# Redesigning a small binder for a rubrerythrin-like domain, one round at a time

The target is a rubrerythrin diiron-binding domain-containing protein from an unclassified candidate division Zixibacteria. Rubrerythrins are iron proteins generally linked to protection against oxidative stress.

Target sequence: MQIEKMTIEDILGVAVVTEIQGHRFYQNLSEKISNPVVKKRIEGLASDEARHQVMMEDLYRKIVGKEPQSLPQKGVPDIIKAIASLRVNDRTQVLGVLEMAIEAETTSAKFYQRGASIATDNKIRLIFEELEREEDGHFNYLVSERAALSGDLYWFSISDSAMMEE

The binder is a minibinder of 78 residues.

Starting design: QRLKFDLSNPDDFAAAVAFMIFYVAVQDFIENGDISKEEALKKLKKKYERQTKFYPGEGSKKKIKEVYDDAVEEVESQ

Everything reported here about structure or binding was computed by a model; nothing was measured, and whether any of these designs really binds is unknown.

In the modelled complex, the starting design lays an N-terminal loop and its first helix along the target, with a second helix contributing at one edge. In the loop, the binder's F5 rests against the target's V14, L7 touches the target's V16 and V17, and R2 forms a salt bridge with the target's D10. Along helix 1, F13, F19, M20 and Y23 supply most of the greasy surface, meeting target residues such as V17, I20, M1, M6, T107 and F111. Charged pairs frame this core: the binder's D28 with the target's K110, and the binder's K47 and R50 with the target's E103.

Each round below makes one or two substitutions in the template, meaning the best design so far. The template changes only when a variant is predicted to improve on it. Try guessing each result from the substitution before reading on.

Round 1. The first variant was L7N+V24R, one substitution in the N-terminal loop and one in helix 1. It scores far below the starting design, so the template was unchanged. In the template, the binder's L7 touched the target's V16 and V17, while its V24 lay against T107 and the carbon chain of K110. The model did not settle on a reliable placement for the variant, so its new contacts cannot be read. A likely reason is that both changes put polar or charged groups where nonpolar ones had been, and R24 would also bring positive charge towards the target's K110. The two effects cannot be separated.

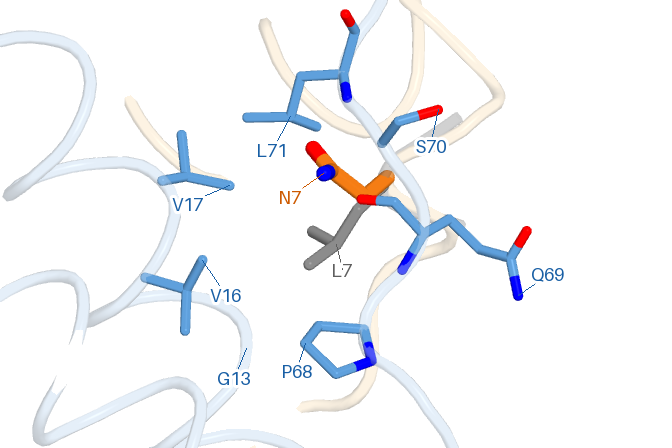
L7N, with the variant laid onto the earlier design's pose, near the target's V16, V17 and Q69; the old side chain is gray, the new one orange and the target's residues blue. Dashes in these pictures mark polar contacts in a single prediction; the discussion ignores those that don't recur across predictions.

Round 2. F5H replaced an aromatic, nonpolar loop residue with a smaller, polar one. The prediction was essentially level with the template, which therefore stayed as it was. F5 had rested on the target's V14; H5 made only faint contact with the target's D10 and Q69, and the salt bridge between the binder's R2 and the target's D10 disappeared. Those losses might suggest a weaker design, and the contacts do not explain why the prediction held steady.

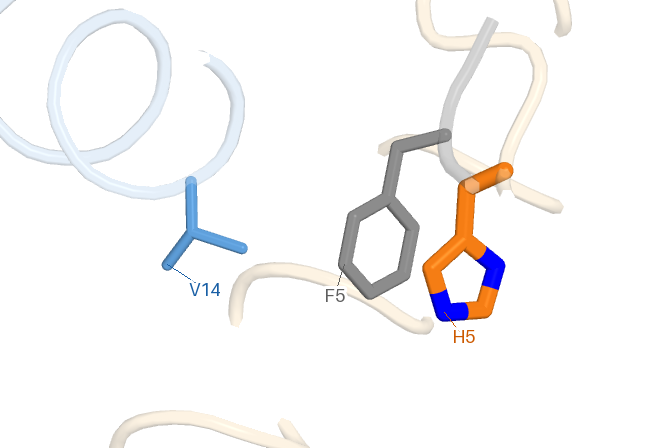
F5H beside the target's V14.

Round 3. F5H returned, this time joined by I21Y in helix 1. The pair is predicted to boost binding, and both substitutions were carried into the template. H5 now sat against the target's D10 and G13. At position 21, isoleucine had only grazed the target's T107, whereas Y21 lay against E103, A104 and T107. Since F5H alone had made no difference, the gain appears to depend on I21Y, at least with H5 present. The larger tyrosine probably helps by covering more of the target's surface.

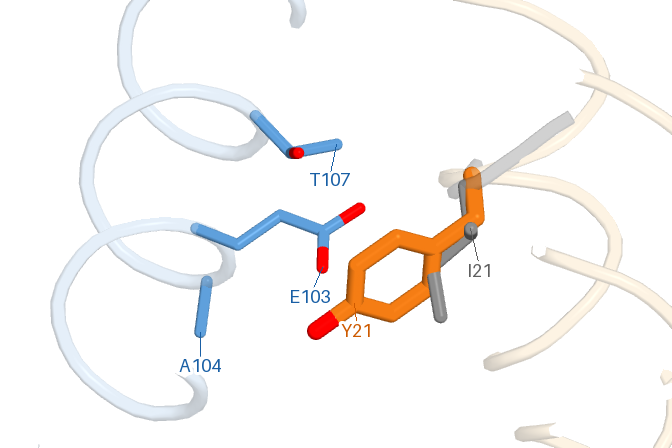
I21Y beside the target's E103, A104 and T107.

Round 4. Q78R changed the binder's last residue, in the C-terminal loop, from neutral to positively charged. This variant scores above the template and replaced it. Q78 had made no lasting contact with the target, and R78 came only lightly against the target's E4. Opposite charges offer a plausible reason for the gain, though so slight a contact is thin evidence. Elsewhere, the binder's F13 picked up the target's Q21, while its Q27 let go of the target's I3.

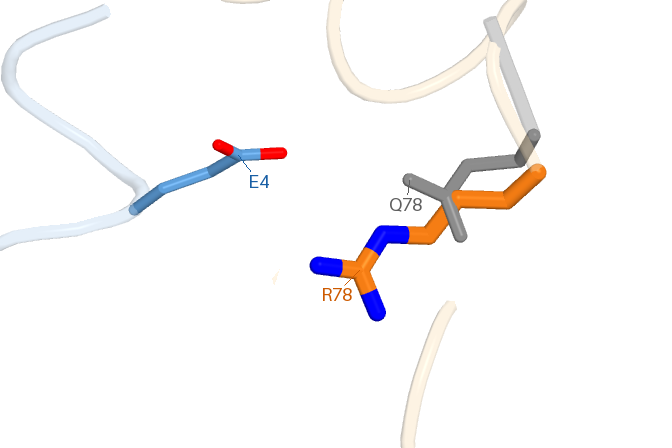
Q78R beside the target's E4.

Round 5. P10W+M20Y placed two large aromatic side chains in helix 1, one at its start and one in its middle. The prediction fell far below the template, which was kept. P10 had touched the target's K74, and M20 had been in contact with the target's T18, T107 and F111. No dependable arrangement emerged for the variant, so what the new side chains would touch is unknown. Bulk is a reasonable suspect, because both replacements are larger than the residues they displaced, but the round does not show which one did the harm.

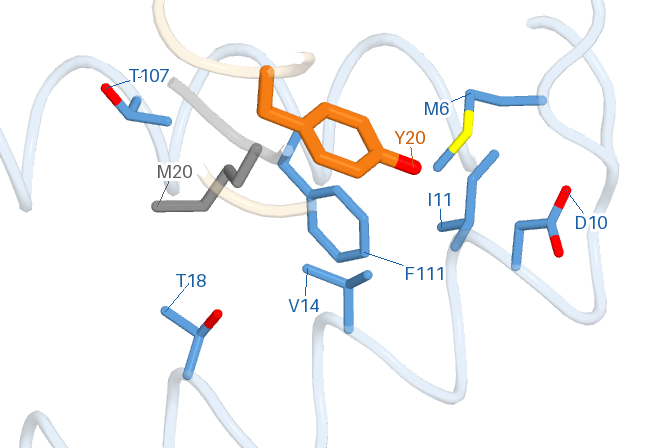
M20Y near the target's V14, T18, T107 and F111.

Round 6. L7F+P10S combined a larger, aromatic loop residue with a small polar one at the start of helix 1. Together they are predicted to boost binding by a large margin, and both entered the template. L7 had been touching the target's Q69. F7 instead settled against G13, V14 and V17, and its backbone formed a hydrogen bond with the backbone of Q69. S10 gave up P10's contact with K74 for a light touch on P72 and P77. The binder's H5 gained too, meeting the target's E9 and hydrogen bonding to D10 and Y60. The nonpolar ring of F7 plausibly suits the target's two valines, but the substitutions were made together, so the credit cannot be divided.

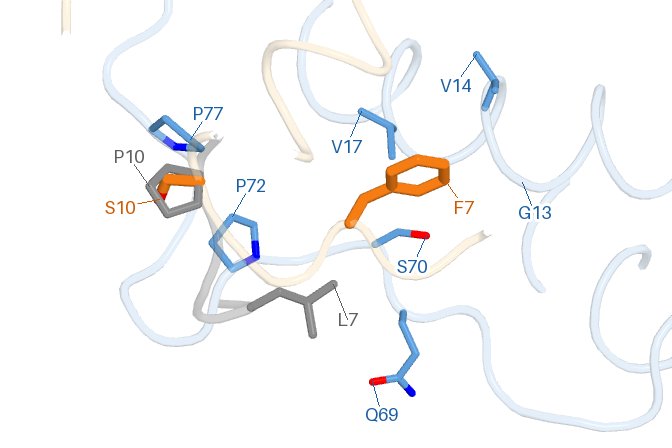
L7F and P10S, with the old binder laid onto the new pose, near the target's G13, V14, V17, Q69, P72 and P77.

Round 7. F7H+F13I altered two phenylalanines, one in the loop and one in helix 1. The variant scores far below the template, and neither substitution was kept. F7 had been held among the target's G13, V14 and V17, while F13 touched a broad patch made of V17, I20, Q21, P72, V76 and P77. The model offered no trustworthy placement for the replacements. Losing two aromatic, nonpolar rings from a largely nonpolar area probably contributed, in shares that this round cannot reveal.

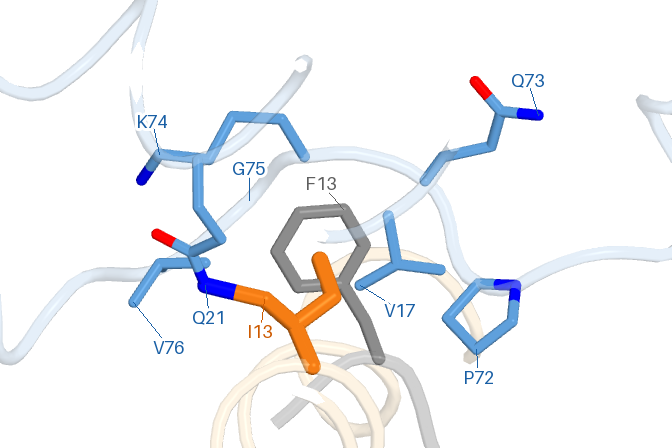
F13I near the target's V17, Q21, P72 and V76.

Round 8. V24T was a subtle substitution in helix 1, exchanging one side chain for another of nearly the same size but greater polarity. Even so, it is predicted to diminish binding severely, and the template stood. V24 had touched the target's T107, K110 and F111; T24 kept T107 and F111 but lost K110. Farther away, the binder's L3 lost D10, H5 lost its hydrogen bond to Y60, and F7 lost its backbone bond with Q69, although the binder's Y55 gained V76. Threonine's added polarity may suit this spot poorly, but the local change looks too small to account for the whole drop.

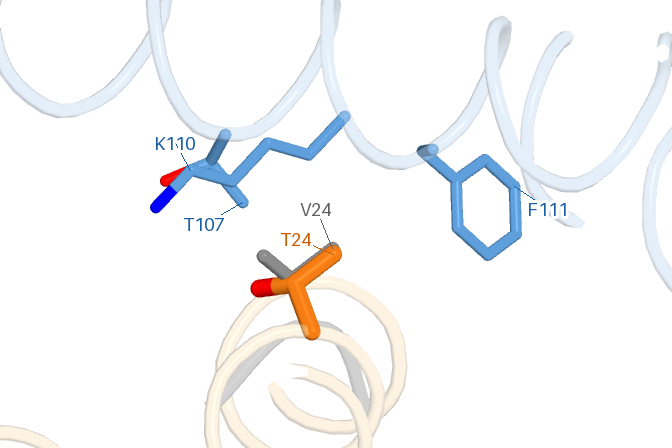
V24T beside the target's T107, K110 and F111.

Round 9. K47E reversed the charge of a helix 2 residue. The result was far below the template, which remained in place. K47 had formed a salt bridge with the target's E103; E47 instead put a second negative charge near it. Repulsion between like charges is the simplest likely reason. The binder's R50 also lost its own salt bridge with E103, and F13 lost P72. A new salt bridge between the binder's E31 and the target's R114 did not make up the difference in the prediction.

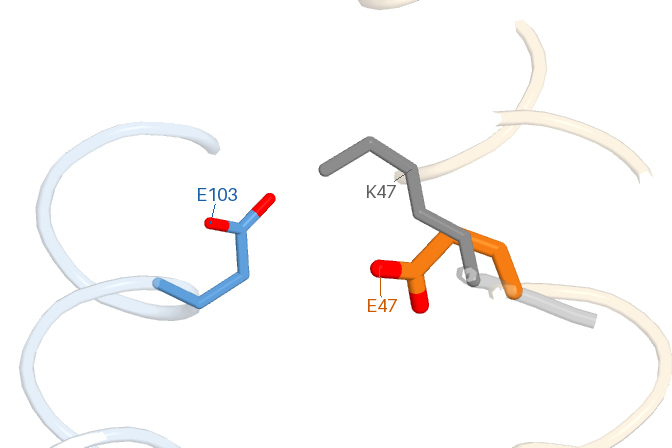
K47E beside the target's E103.

Round 10. M20I+R78Q changed the middle of helix 1 and returned the last residue to its original glutamine. The pair scores far below the template, so M20 and R78 both stayed. M20 had been in contact with the target's T18, T107 and F111, and by this stage R78 formed a full salt bridge with the target's E4. The variant's placement was too uncertain to interpret. R78Q removes a charge that had a partner, which probably costs something, but the effect of M20I cannot be told apart from it.

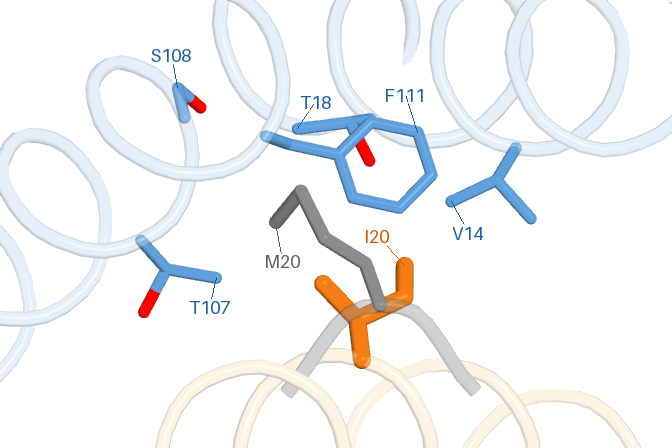
M20I near the target's V14, T18, T107 and F111.

Round 11. V26E put a negative charge in place of a nonpolar residue in helix 1. It is predicted to diminish binding greatly, and the template was retained. V26 had rested against the target's M1 and I3, while E26 found no lasting partner. A charged group is a likely mismatch for those two nonpolar side chains. The binder's H5 also lost its contacts with E9, D10 and Y60, while Q27 gained I3.

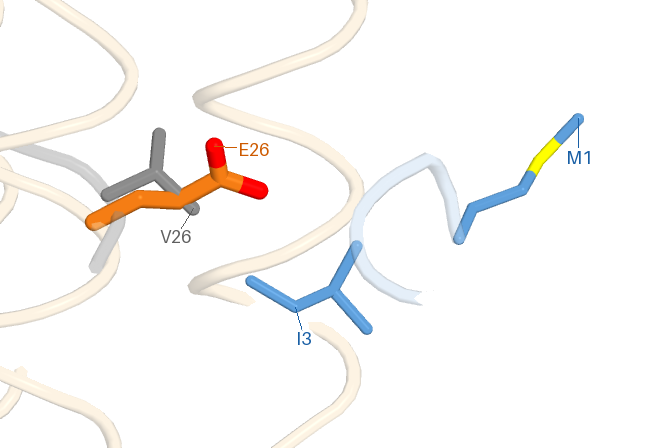
V26E near the target's M1 and I3.

Round 12. H5F restored the starting design's phenylalanine in the N-terminal loop. This time the variant scores below the template, by a clear but not extreme margin, and H5 was kept. H5 had touched the target's E9 and Y60 and hydrogen bonded to D10 and Y60; F5 went back to V14. The backbone bonds from the binder's F7 and S8 to Q69 were lost as well, as was D6's contact with Q69, while S10 gained G75. Phenylalanine's side chain cannot form the hydrogen bonds that histidine made, which probably matters here. The same exchange was neutral in Round 2, a reminder that a residue's value depends on its surroundings.

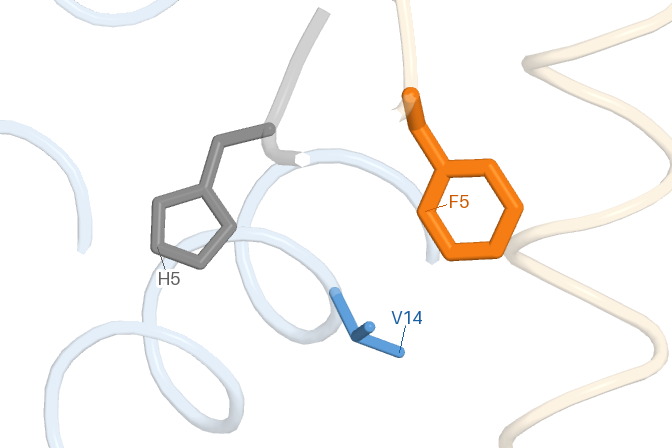
H5F, with the old binder laid onto the new pose, beside the target's V14.

Round 13. F19Y+M20P altered two neighbours in helix 1. The prediction dropped far below the template, which did not change. F19 had been in contact with the target's M1, M6 and V14, and M20 with T18, T107 and F111. No reliable placement was found for the variant. Proline tends to disrupt the middle of a helix, so M20P is a natural suspect, but the share due to F19Y is unknown.

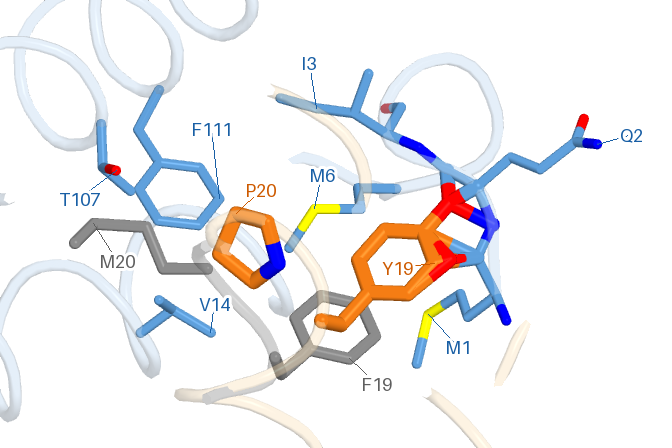
F19Y and M20P near the target's M1, M6, V14, T107 and F111.

Round 14. Y23I+V26L exchanged an aromatic residue for an aliphatic one and slightly enlarged another, both in helix 1. The variant scores far below the template, and Y23 and V26 were kept. I23 still touched the target's M1, I3, M6 and F111 but lost both the contact and the hydrogen bond that Y23 had made with R114. L26 kept M1 and lost I3. Isoleucine has no hydroxyl group to replace tyrosine's, a probable part of the cost, though V26L may share the blame. In the loop, contacts from the binder's L3, H5 and F7 to D10, Y60 and Q69 were also lost.

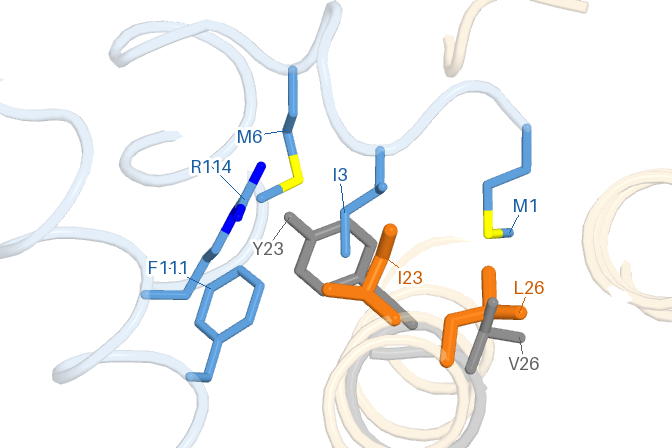
Y23I and V26L near the target's M1, I3, M6, F111 and R114.

Round 15. V17I enlarged a helix 1 residue by a single carbon. It is predicted to diminish binding, plainly though not drastically, so V17 stayed. The binder's V17 had touched only the target's Q21; I17 kept that contact and added the target's own V17 and T18. The extra bulk may have disturbed the fit elsewhere, since the binder's L3 lost D10, H5 lost its hydrogen bond to Y60, and F7 lost its backbone bond with Q69. More local contact did not bring a better prediction.

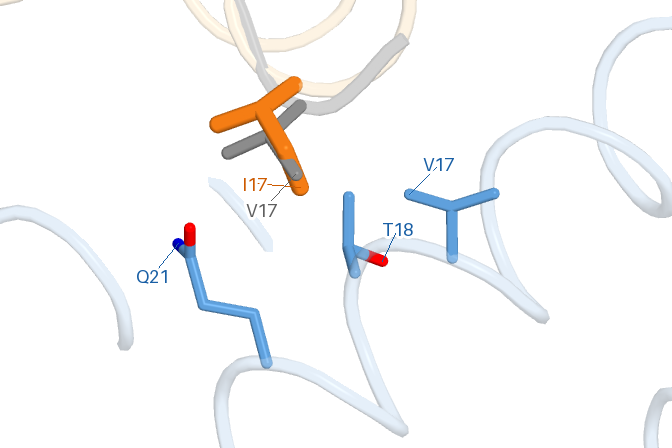
V17I beside the target's V17, T18 and Q21.

The overall best is therefore the template set in Round 6, carrying F5H+L7F+P10S+I21Y+Q78R. It is predicted to bind far better than the starting design.

Final design: QRLKHDFSNSDDFAAAVAFMYFYVAVQDFIENGDISKEEALKKLKKKYERQTKFYPGEGSKKKIKEVYDDAVEEVESR

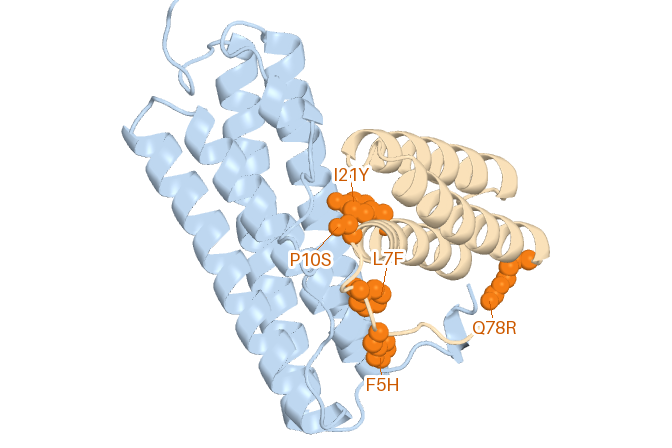
The whole final complex, with the target in pale blue, the binder in pale orange and the side chains that differ from the start as orange spheres.

What does this target want from a binder? The predictions favor a nonpolar helix 1 face with closely matched sizes. Valine is preferred at positions 17, 24 and 26: isoleucine at 17, threonine at 24 and glutamate at 26 each lowered the prediction on their own. Methionine at 20 outlasted tyrosine, isoleucine and proline, though each arrived with a second substitution. Phenylalanine at 13 and 19 and tyrosine at 23 also look worth keeping, with the same caution. Tyrosine at 21 appears useful for covering the target's E103, A104 and T107.

In the N-terminal loop, the predictions favor phenylalanine at 7, near the target's G13, V14 and V17, although its gain came together with serine at 10. Histidine at 5 suits the polar group of E9, D10 and Y60 once the rest of the loop is in place.

At the edges, charge should complement the target: positive at binder position 47 to face E103, and positive at 78 to face E4. What to avoid is like charge beside E103, charged groups against M1 and I3, and the assumption that a small change, or an added contact, must be harmless.